# Side-chain swaps in a minibinder against a Niallia phosphotransferase

The site on this phosphotransferase from Niallia is a largely helical surface where aromatic and aliphatic side chains lie among charged ones. The chemical problem for a binder is to cover nonpolar groups while leaving the neighbouring charges either solvated or suitably paired. Every structure and binding effect described here is a prediction from computation, and none was measured.

The target sequence, which may be one domain of the enzyme: MGDFLTKLHSIHLLELEGTNLTTIHTLTYWKDLYGNIKKELFPFLSNQQQEQISHIFDDFLDDYPDSLNKKVVIHGDLTISNIIYQERKERITGVIDFTDAQIGDPAFDFAGIYWSFGPKFTRDVLAHYQSTEPSESLFDRVSKFYGLQPVFHNLLYAISNKQNIDWNSALARFSFLYHYTFEKEKKQ

The starting minibinder, 68 residues long: SIYAEVSAAIRAHPDIEQTREIIRALERWLERHPDDEIAQAMLLFARLLLRHLEEAERNGGPRLWEFN

Structure prediction before any mutation:
Amino acid sequence: MGDFLTKLHSIHLLELEGTNLTTIHTLTYWKDLYGNIKKELFPFLSNQQQEQISHIFDDFLDDYPDSLNKKVVIHGDLTISNIIYQERKERITGVIDFTDAQIGDPAFDFAGIYWSFGPKFTRDVLAHYQSTEPSESLFDRVSKFYGLQPVFHNLLYAISNKQNIDWNSALARFSFLYHYTFEKEKKQ
Amino acid sequence: SIYAEVSAAIRAHPDIEQTREIIRALERWLERHPDDEIAQAMLLFARLLLRHLEEAERNGGPRLWEFN
Repeated sequence: MGDFLTKLHSIHLLELEGTNLTTIHTLTYWKDLYGNIKKELFPFLSNQQQEQISHIFDDFLDDYPDSLNKKVVIHGDLTISNIIYQERKERITGVIDFTDAQIGDPAFDFAGIYWSFGPKFTRDVLAHYQSTEPSESLFDRVSKFYGLQPVFHNLLYAISNKQNIDWNSALARFSFLYHYTFEKEKKQ
Repeated sequence: SIYAEVSAAIRAHPDIEQTREIIRALERWLERHPDDEIAQAMLLFARLLLRHLEEAERNGGPRLWEFN
């Protein structure tokens, strides 16, 4: 998987002739998402849950201009299944459905791996990823922000479809991963 | 296809034996298709996953991403 993502992120824009690649995950995108989370999710969350979510968004948005220095073509999907499941394109880059492809932060493509398999496994995948930036820098953006995002997509979808939600159960993985990342910072 | 089958199996959060079955399937496929770089990447992923599952079993605990 890391070697596959290395090859994807090395694709030159000219090799994607006929596609209109843009940056979807703009500053406005993340601010609008944060606003929707506060509007739709916070009324059902504890003060601690609200503070944790606010912490990761505030840190990310404060650093946003610096995170854009290394844009590449990314898959743009938060789940591991969509990264792996691209059978219609059996060439080396054919694992990717380019209708979702965009130019963005390479750390974003590790979000689904982090959410599904956790931090230890994600570090090992990143060790196989060849990049001009250190693996620790990529891991920091994943563990502190991108890898925590899948919960919000799932909950906003569930609310839109008026599904019954066990809020503590739905946020248990978020809380575990949040504490794994930010309790380690306290011990430094 | 092999890609769809492997992807679905990984999405199902396989145990150790299921992960070994995924690896064997990819190894058989690569004997017939040695230049298939997608299958090579999937095999690397599955081997990393097996290592982590075996370590978790030795420690007697659930996987780090599992919670109640």

Each mutant was compared with the baseline, meaning the best design up to that point. The first baseline was the starting design, which could not be placed on the target with confidence.

## L48V

The L48V swap, in the binder's third helix, was predicted to be damaging. Valine kept the position nonpolar, but it is shorter than leucine and its β-branching suits a helix less well. Either property could have mattered, though neither design had a reliable pose from which to judge contacts. Leu48 stayed.

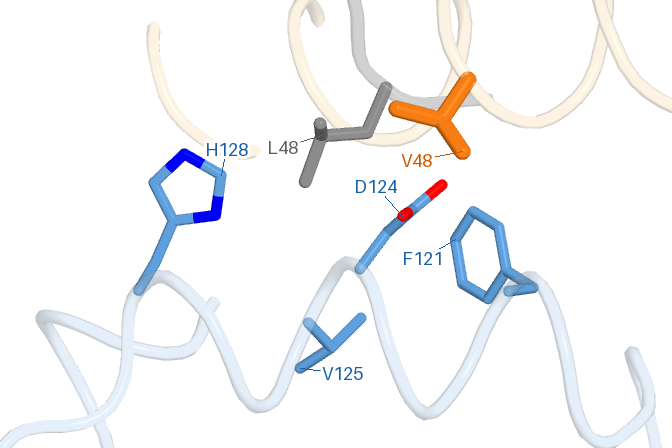
L48V is shown near target Phe121, Asp124, Val125 and His128, with the old side chain in gray, the new one in orange and target residues in blue. Dashes in these pictures mark polar contacts in a single prediction; the text goes by what most predictions agree on, which may be fewer bonds.

## F45L and L64E

The mutant combining F45L in the third helix with L64E in the C-terminal loop ranked lower. One swap replaced an aromatic ring with a smaller aliphatic group, and the other turned a nonpolar side chain into an acid. The placement remained uncertain, so contacts offered no explanation and neither swap could be singled out. Both were dropped.

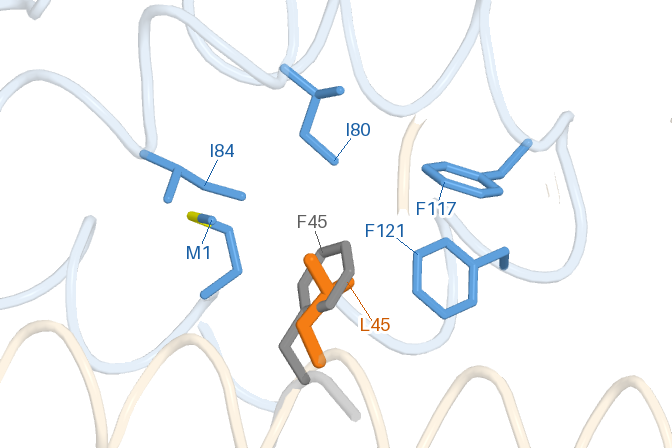
F45L is shown with target Met1, Ile80, Ile84, Phe117 and Phe121.

## H52Y

H52Y, further along the third helix, was a predicted loss. Tyrosine is aromatic like histidine, but it is larger and carries its hydrogen-bonding group farther from the backbone. With no dependable pose before or after, the loss could not be tied to a contact, and the baseline kept His52.

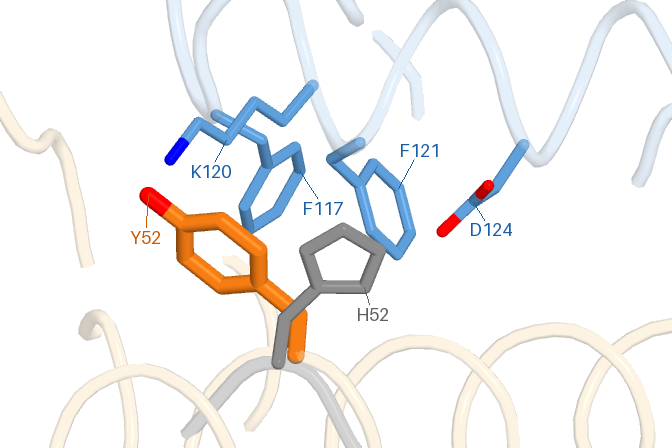
H52Y is shown with target Phe117, Lys120, Phe121 and Asp124.

## L44Y

Another third-helix swap, L44Y, was predicted to be harmful. It put a bulky ring with a polar tip in place of leucine. The mutant found no well-defined position on the target, leaving the cause unknown, and it was set aside.

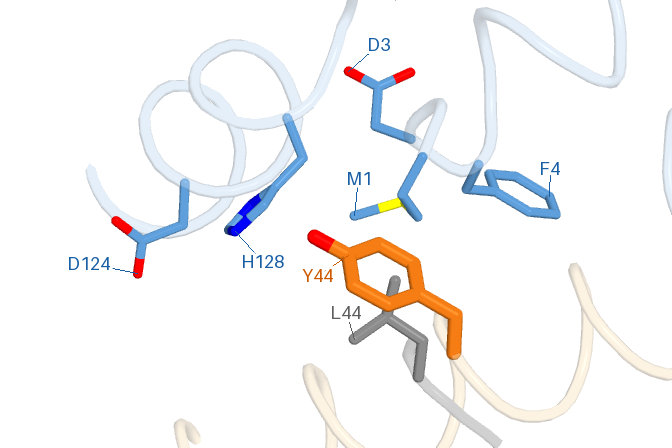
L44Y is shown with target Met1, Asp3, Phe4, Asp124 and His128.

## I10F and A41N

Together, I10F in the first helix and A41N in the third were predicted to be tolerated, ranking about level with the baseline. The first added aromatic bulk and the second a polar amide. The pose was still unresolved, and a tie could have reflected either two neutral swaps or opposing effects. Neither was carried forward.

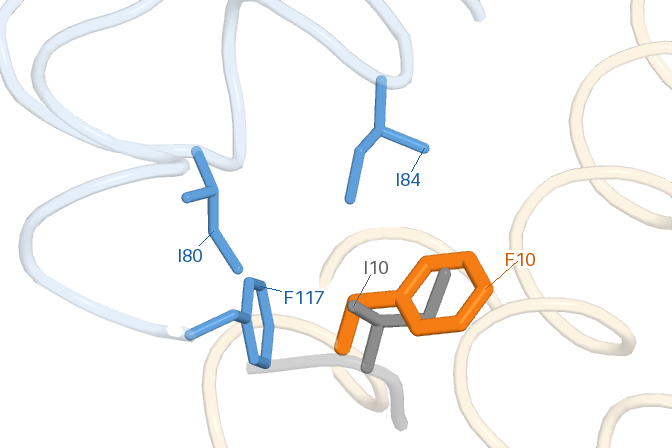
I10F is shown with target Ile80, Ile84 and Phe117.

## L64P

The loop swap L64P brought a large predicted gain. The binder now had a confident pose, in which Pro64 rested against target Phe117. Proline restricts the backbone, and its ring can lie favorably against an aromatic face. A plausible inference is that it both steadied the loop and supplied a compact nonpolar contact, a combination that neither leucine nor glutamate offered.

This mutant became the baseline. In its model, the binder's third helix lay across a nonpolar patch formed by target Ile113, Phe117, Phe121 and Val125.

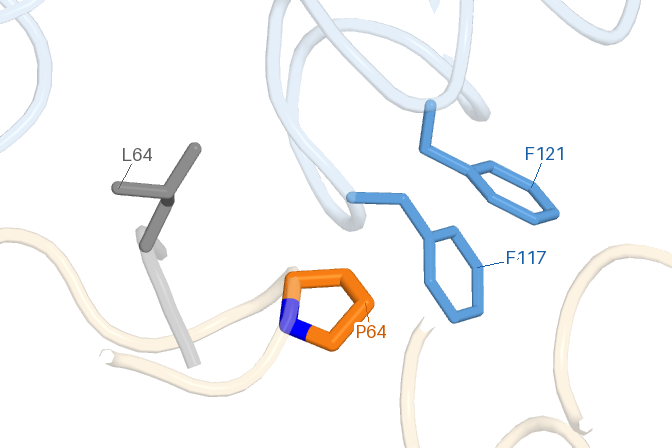
L64P is shown with target Phe117 and Phe121, the old binder laid onto the new pose.

## R11M and L48H

Pairing R11M in the first helix with L48H in the third was predicted to be severely damaging. In the baseline, binder Arg11 had lain against target Ile80 and Ser81, while binder Leu48 had met target Phe121, Val125 and His128. The mutant could no longer be positioned reliably.

Methionine removed the charge at position 11, and histidine brought polar atoms to a mostly nonpolar contact. A need for leucine's shape and hydrophobicity would fit both this result and L48V, but the swap at position 11 could also have been responsible. Both were discarded.

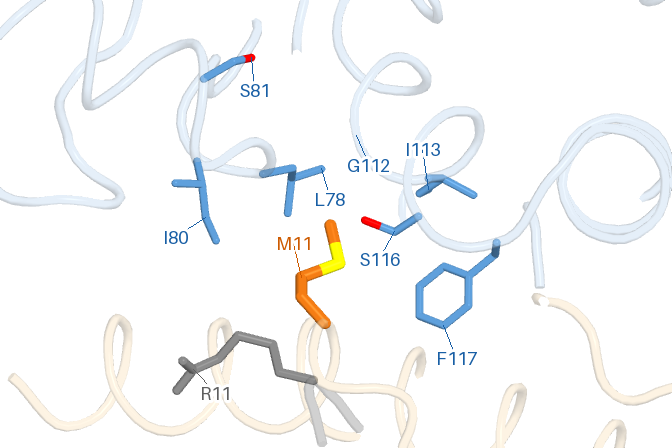
R11M is shown with target Leu78, Ile80, Ser81, Ile113, Ser116 and Phe117.

## F45Q

With F45Q in the third helix, the design ranked far lower. Binder Phe45 had sat in the middle of the nonpolar patch, touching target Ile113, Phe117, Phe121 and Val125, and with glutamine the pose became uncertain. An amide there would probably have given up its hydrogen bonds to water without finding replacements, while covering less surface than the ring. The earlier mutant containing F45L was consistent with a need for aromatic bulk, though it had carried a second swap. Phe45 was retained.

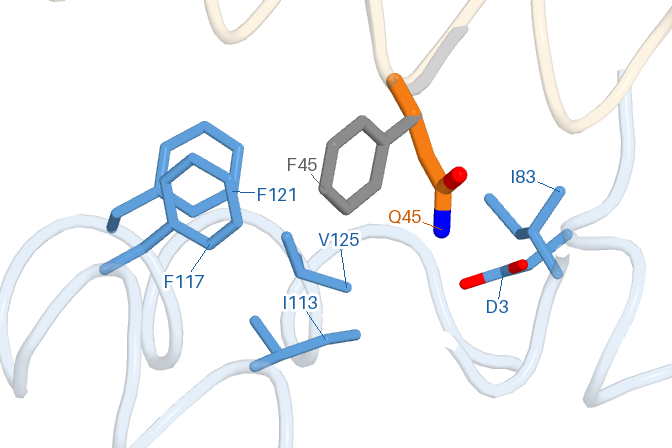
F45Q is shown with target Ile113, Phe117, Phe121 and Val125, the mutant laid onto the earlier design's pose.

## R11K and P64D

A large predicted loss followed from R11K in the first helix together with P64D in the loop. Binder Arg11 had contacted target Ile80 and Ser81, and Pro64 had contacted target Phe117, but the mutant had no trustworthy placement.

Lysine preserved the positive charge, whereas aspartate removed the proline ring and offered a carboxylate to an aromatic surface. Since proline alone had established the pose, its removal was the likelier cause, although a contribution from lysine could not be excluded. The baseline was unchanged.

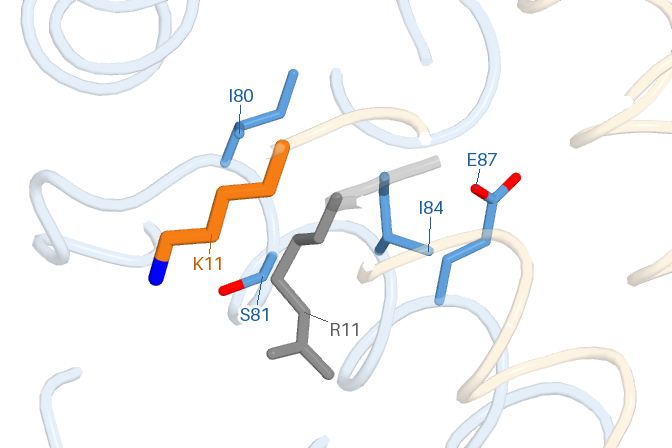
R11K is shown with target Ile80, Ser81, Ile84 and Glu87.

## L49H

L49H, in the third helix, was predicted to be very harmful. Binder Leu49 had nestled against target Phe117 and Phe121, and the histidine mutant lost its defined pose. Histidine can stack with aromatic rings, but it is flatter and more polar than leucine. The result suggested that this spot needed a hydrophobic side chain with no hydrogen bonds to satisfy, and Leu49 stayed.

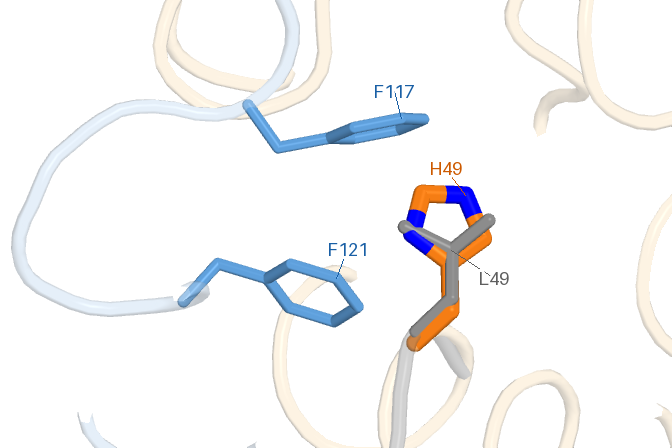
L49H is shown with target Phe117 and Phe121, the mutant laid onto the earlier design's pose.

## F67D

Near the end of the C-terminal loop, F67D was predicted to be harmless, with about the same rank as the baseline. Binder Phe67 had leaned on target Arg173, Phe176 and Leu177. In a shifted pose, Asp67 still touched Arg173 and Phe176, lost Leu177 and formed a salt bridge with Arg173.

The ion pair may have offset the lost nonpolar surface, and this part of the target evidently did not require a ring in the model. As it brought no gain, the swap was not kept.

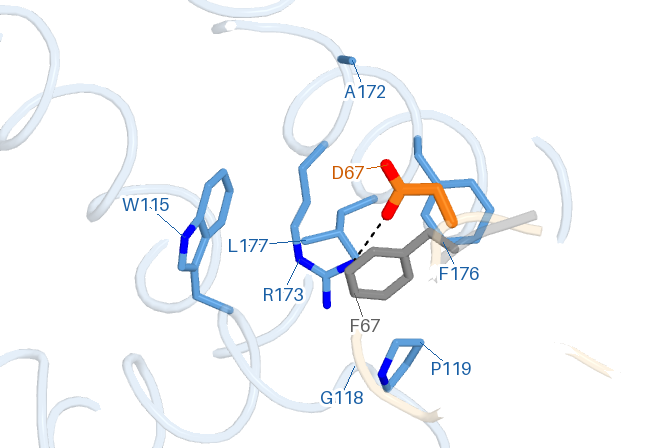
F67D is shown with target Trp115, Ala172, Arg173, Phe176 and Leu177.

## S7T

The first-helix swap S7T was predicted to be advantageous. Binder Ser7 had only grazed target Ile84, whereas Thr7 settled against target His12 as the pose shifted. Threonine keeps the hydroxyl and adds a methyl group, which may have given the helix a little more surface to rest on. Because the binder also moved, the benefit could not be assigned to that contact alone. Thr7 joined Pro64 in the baseline.

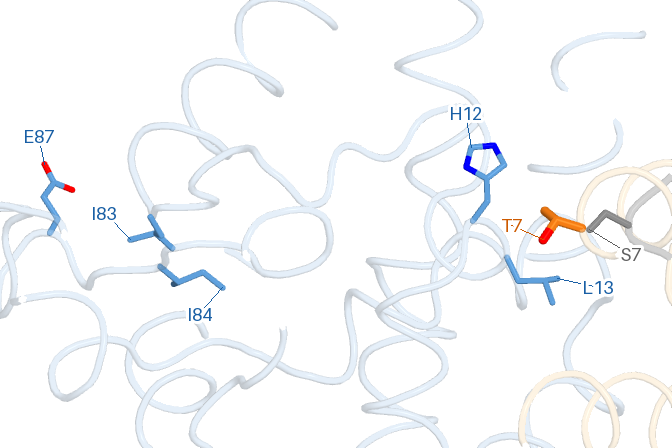
S7T is shown with target His12, Leu13, Ile83, Ile84 and Glu87.

## H52R

H52R, in the third helix, produced a large predicted loss. Binder His52 had fitted against target Lys120 and Phe121 while hydrogen bonding to Asp124. Arg52 formed a salt bridge with Asp124 but gave up the Lys120 and Phe121 contacts. The pose shifted, and binder His13 came to touch target Phe117.

Those new interactions apparently did not make up for the lost fit. Histidine's compact ring seemed able to pack and hydrogen bond at once, a reading also consistent with the lower rank of the larger tyrosine. His52 was kept.

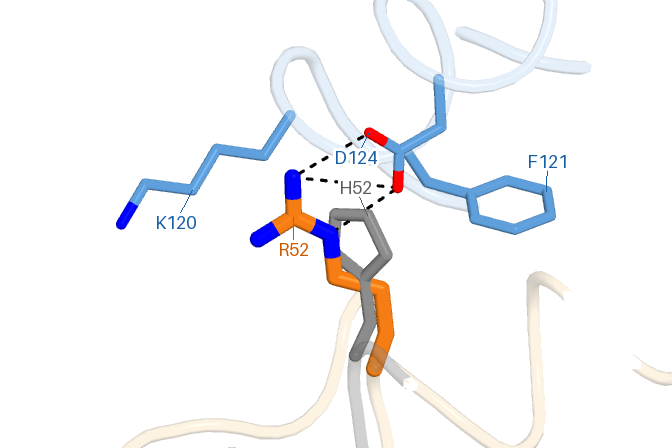
H52R is shown with target Lys120, Phe121 and Asp124.

## E37R

The E37R mutant, altered at the start of the third helix, ranked lower. Binder Glu37 had lain alongside target Lys7 and formed a salt bridge with it. Arg37 instead put a positive charge close to that lysine, and the pose moved. Exchanging attraction for repulsion was the simplest explanation, and the baseline retained Glu37.

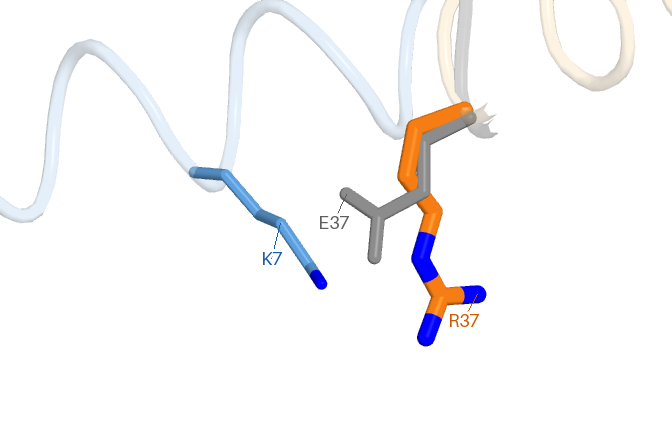
E37R is shown with target Lys7, the old binder laid onto the new pose.

## R51K and F67M

R51K in the third helix and F67M in the loop were jointly predicted to be helpful. Binder Arg51 had made no consistent contact with the target, whereas Lys51 formed a salt bridge with target Asp124. At position 67, phenylalanine had been touching target Arg173 and Phe176; methionine kept those contacts and also reached Ala172.

Unlike H52R, this mutant paired a charge with Asp124 while leaving His52 in place. Methionine's flexible chain may also have followed the target surface more closely than a rigid ring. Neither swap was tested alone, so the credit belonged to the pair, and both entered the baseline.

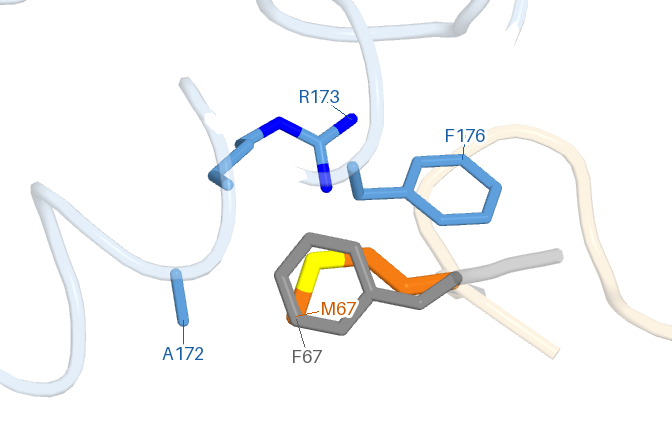
F67M is shown with target Ala172, Arg173 and Phe176.

## R11Q

In the first helix, R11Q was predicted to be damaging. By this stage, binder Arg11 was hydrogen bonding to the backbone of target Glu15 and lying against Leu16. Gln11 lost those contacts and only brushed target Ile80 and Ser81, while binder Thr7 picked up a contact with target Ile84.

The shorter, neutral glutamine probably could not reach and hold the target loop as arginine had. The mutants with methionine or lysine here had also ranked lower, though each included another swap and came from an earlier pose. Arg11 remained.

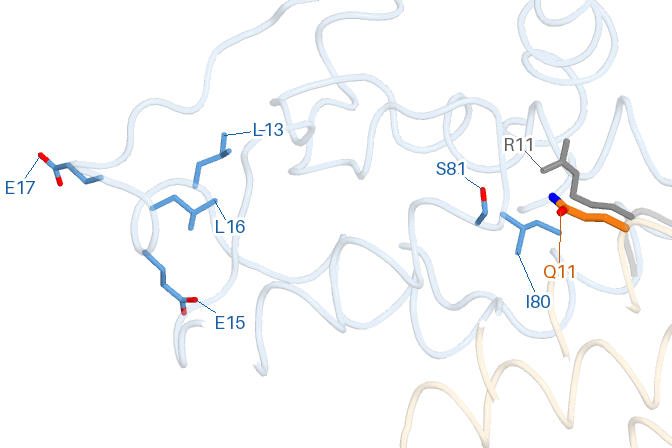
R11Q is shown with target Leu13, Glu15, Leu16, Glu17, Ile80 and Ser81.

## The final design

The best design carried S7T, R51K, L64P and F67M. It ranked far higher than the starting design and had a confidently predicted interface.

Its sequence: SIYAEVTAAIRAHPDIEQTREIIRALERWLERHPDDEIAQAMLLFARLLLKHLEEAERNGGPRPWEMN

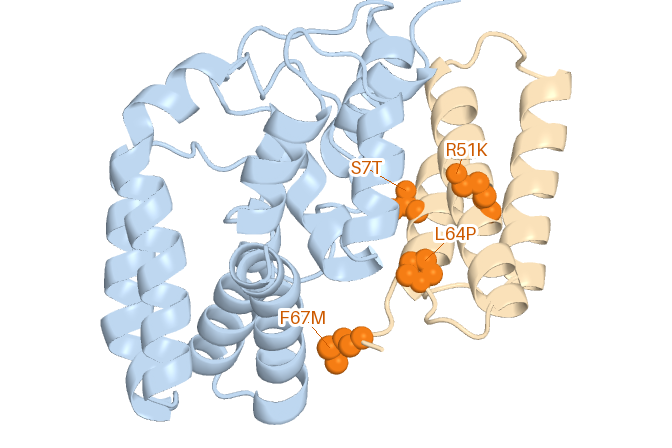
The final complex is shown with the target in pale blue, the binder in pale orange and the side chains that differ from the start as orange spheres.

## What the target wants from a binder

The predictions favored nonpolar cover for target Ile113, Phe117, Phe121 and Val125, supplied by an aromatic ring at binder position 45 and leucines at 48 and 49. They also favored proline at 64, against target Phe117. Beside it, binder Trp65 touched Phe117 and made a backbone hydrogen bond to target Arg173, although that position was never varied.

Around this core, the models favored histidine at binder position 52 for packing and hydrogen bonding to target Asp124, an acid at 37 facing target Lys7, and arginine at 11 reaching the backbone of target Glu15. Threonine was preferred to serine at 7, though its partner varied between models and was target Ile80 in the final one. Lysine at 51, paired with target Asp124, and methionine at 67, against target Ala172, Arg173 and Phe176, were favored as a pair. Position 67 also tolerated aspartate.

The predictions argued against polar side chains on the nonpolar patch, most clearly at binder positions 45 and 49, against removing Pro64, and against a positive charge beside target Lys7. They also disfavored giving up the close fit of binder His52 in exchange for a salt bridge.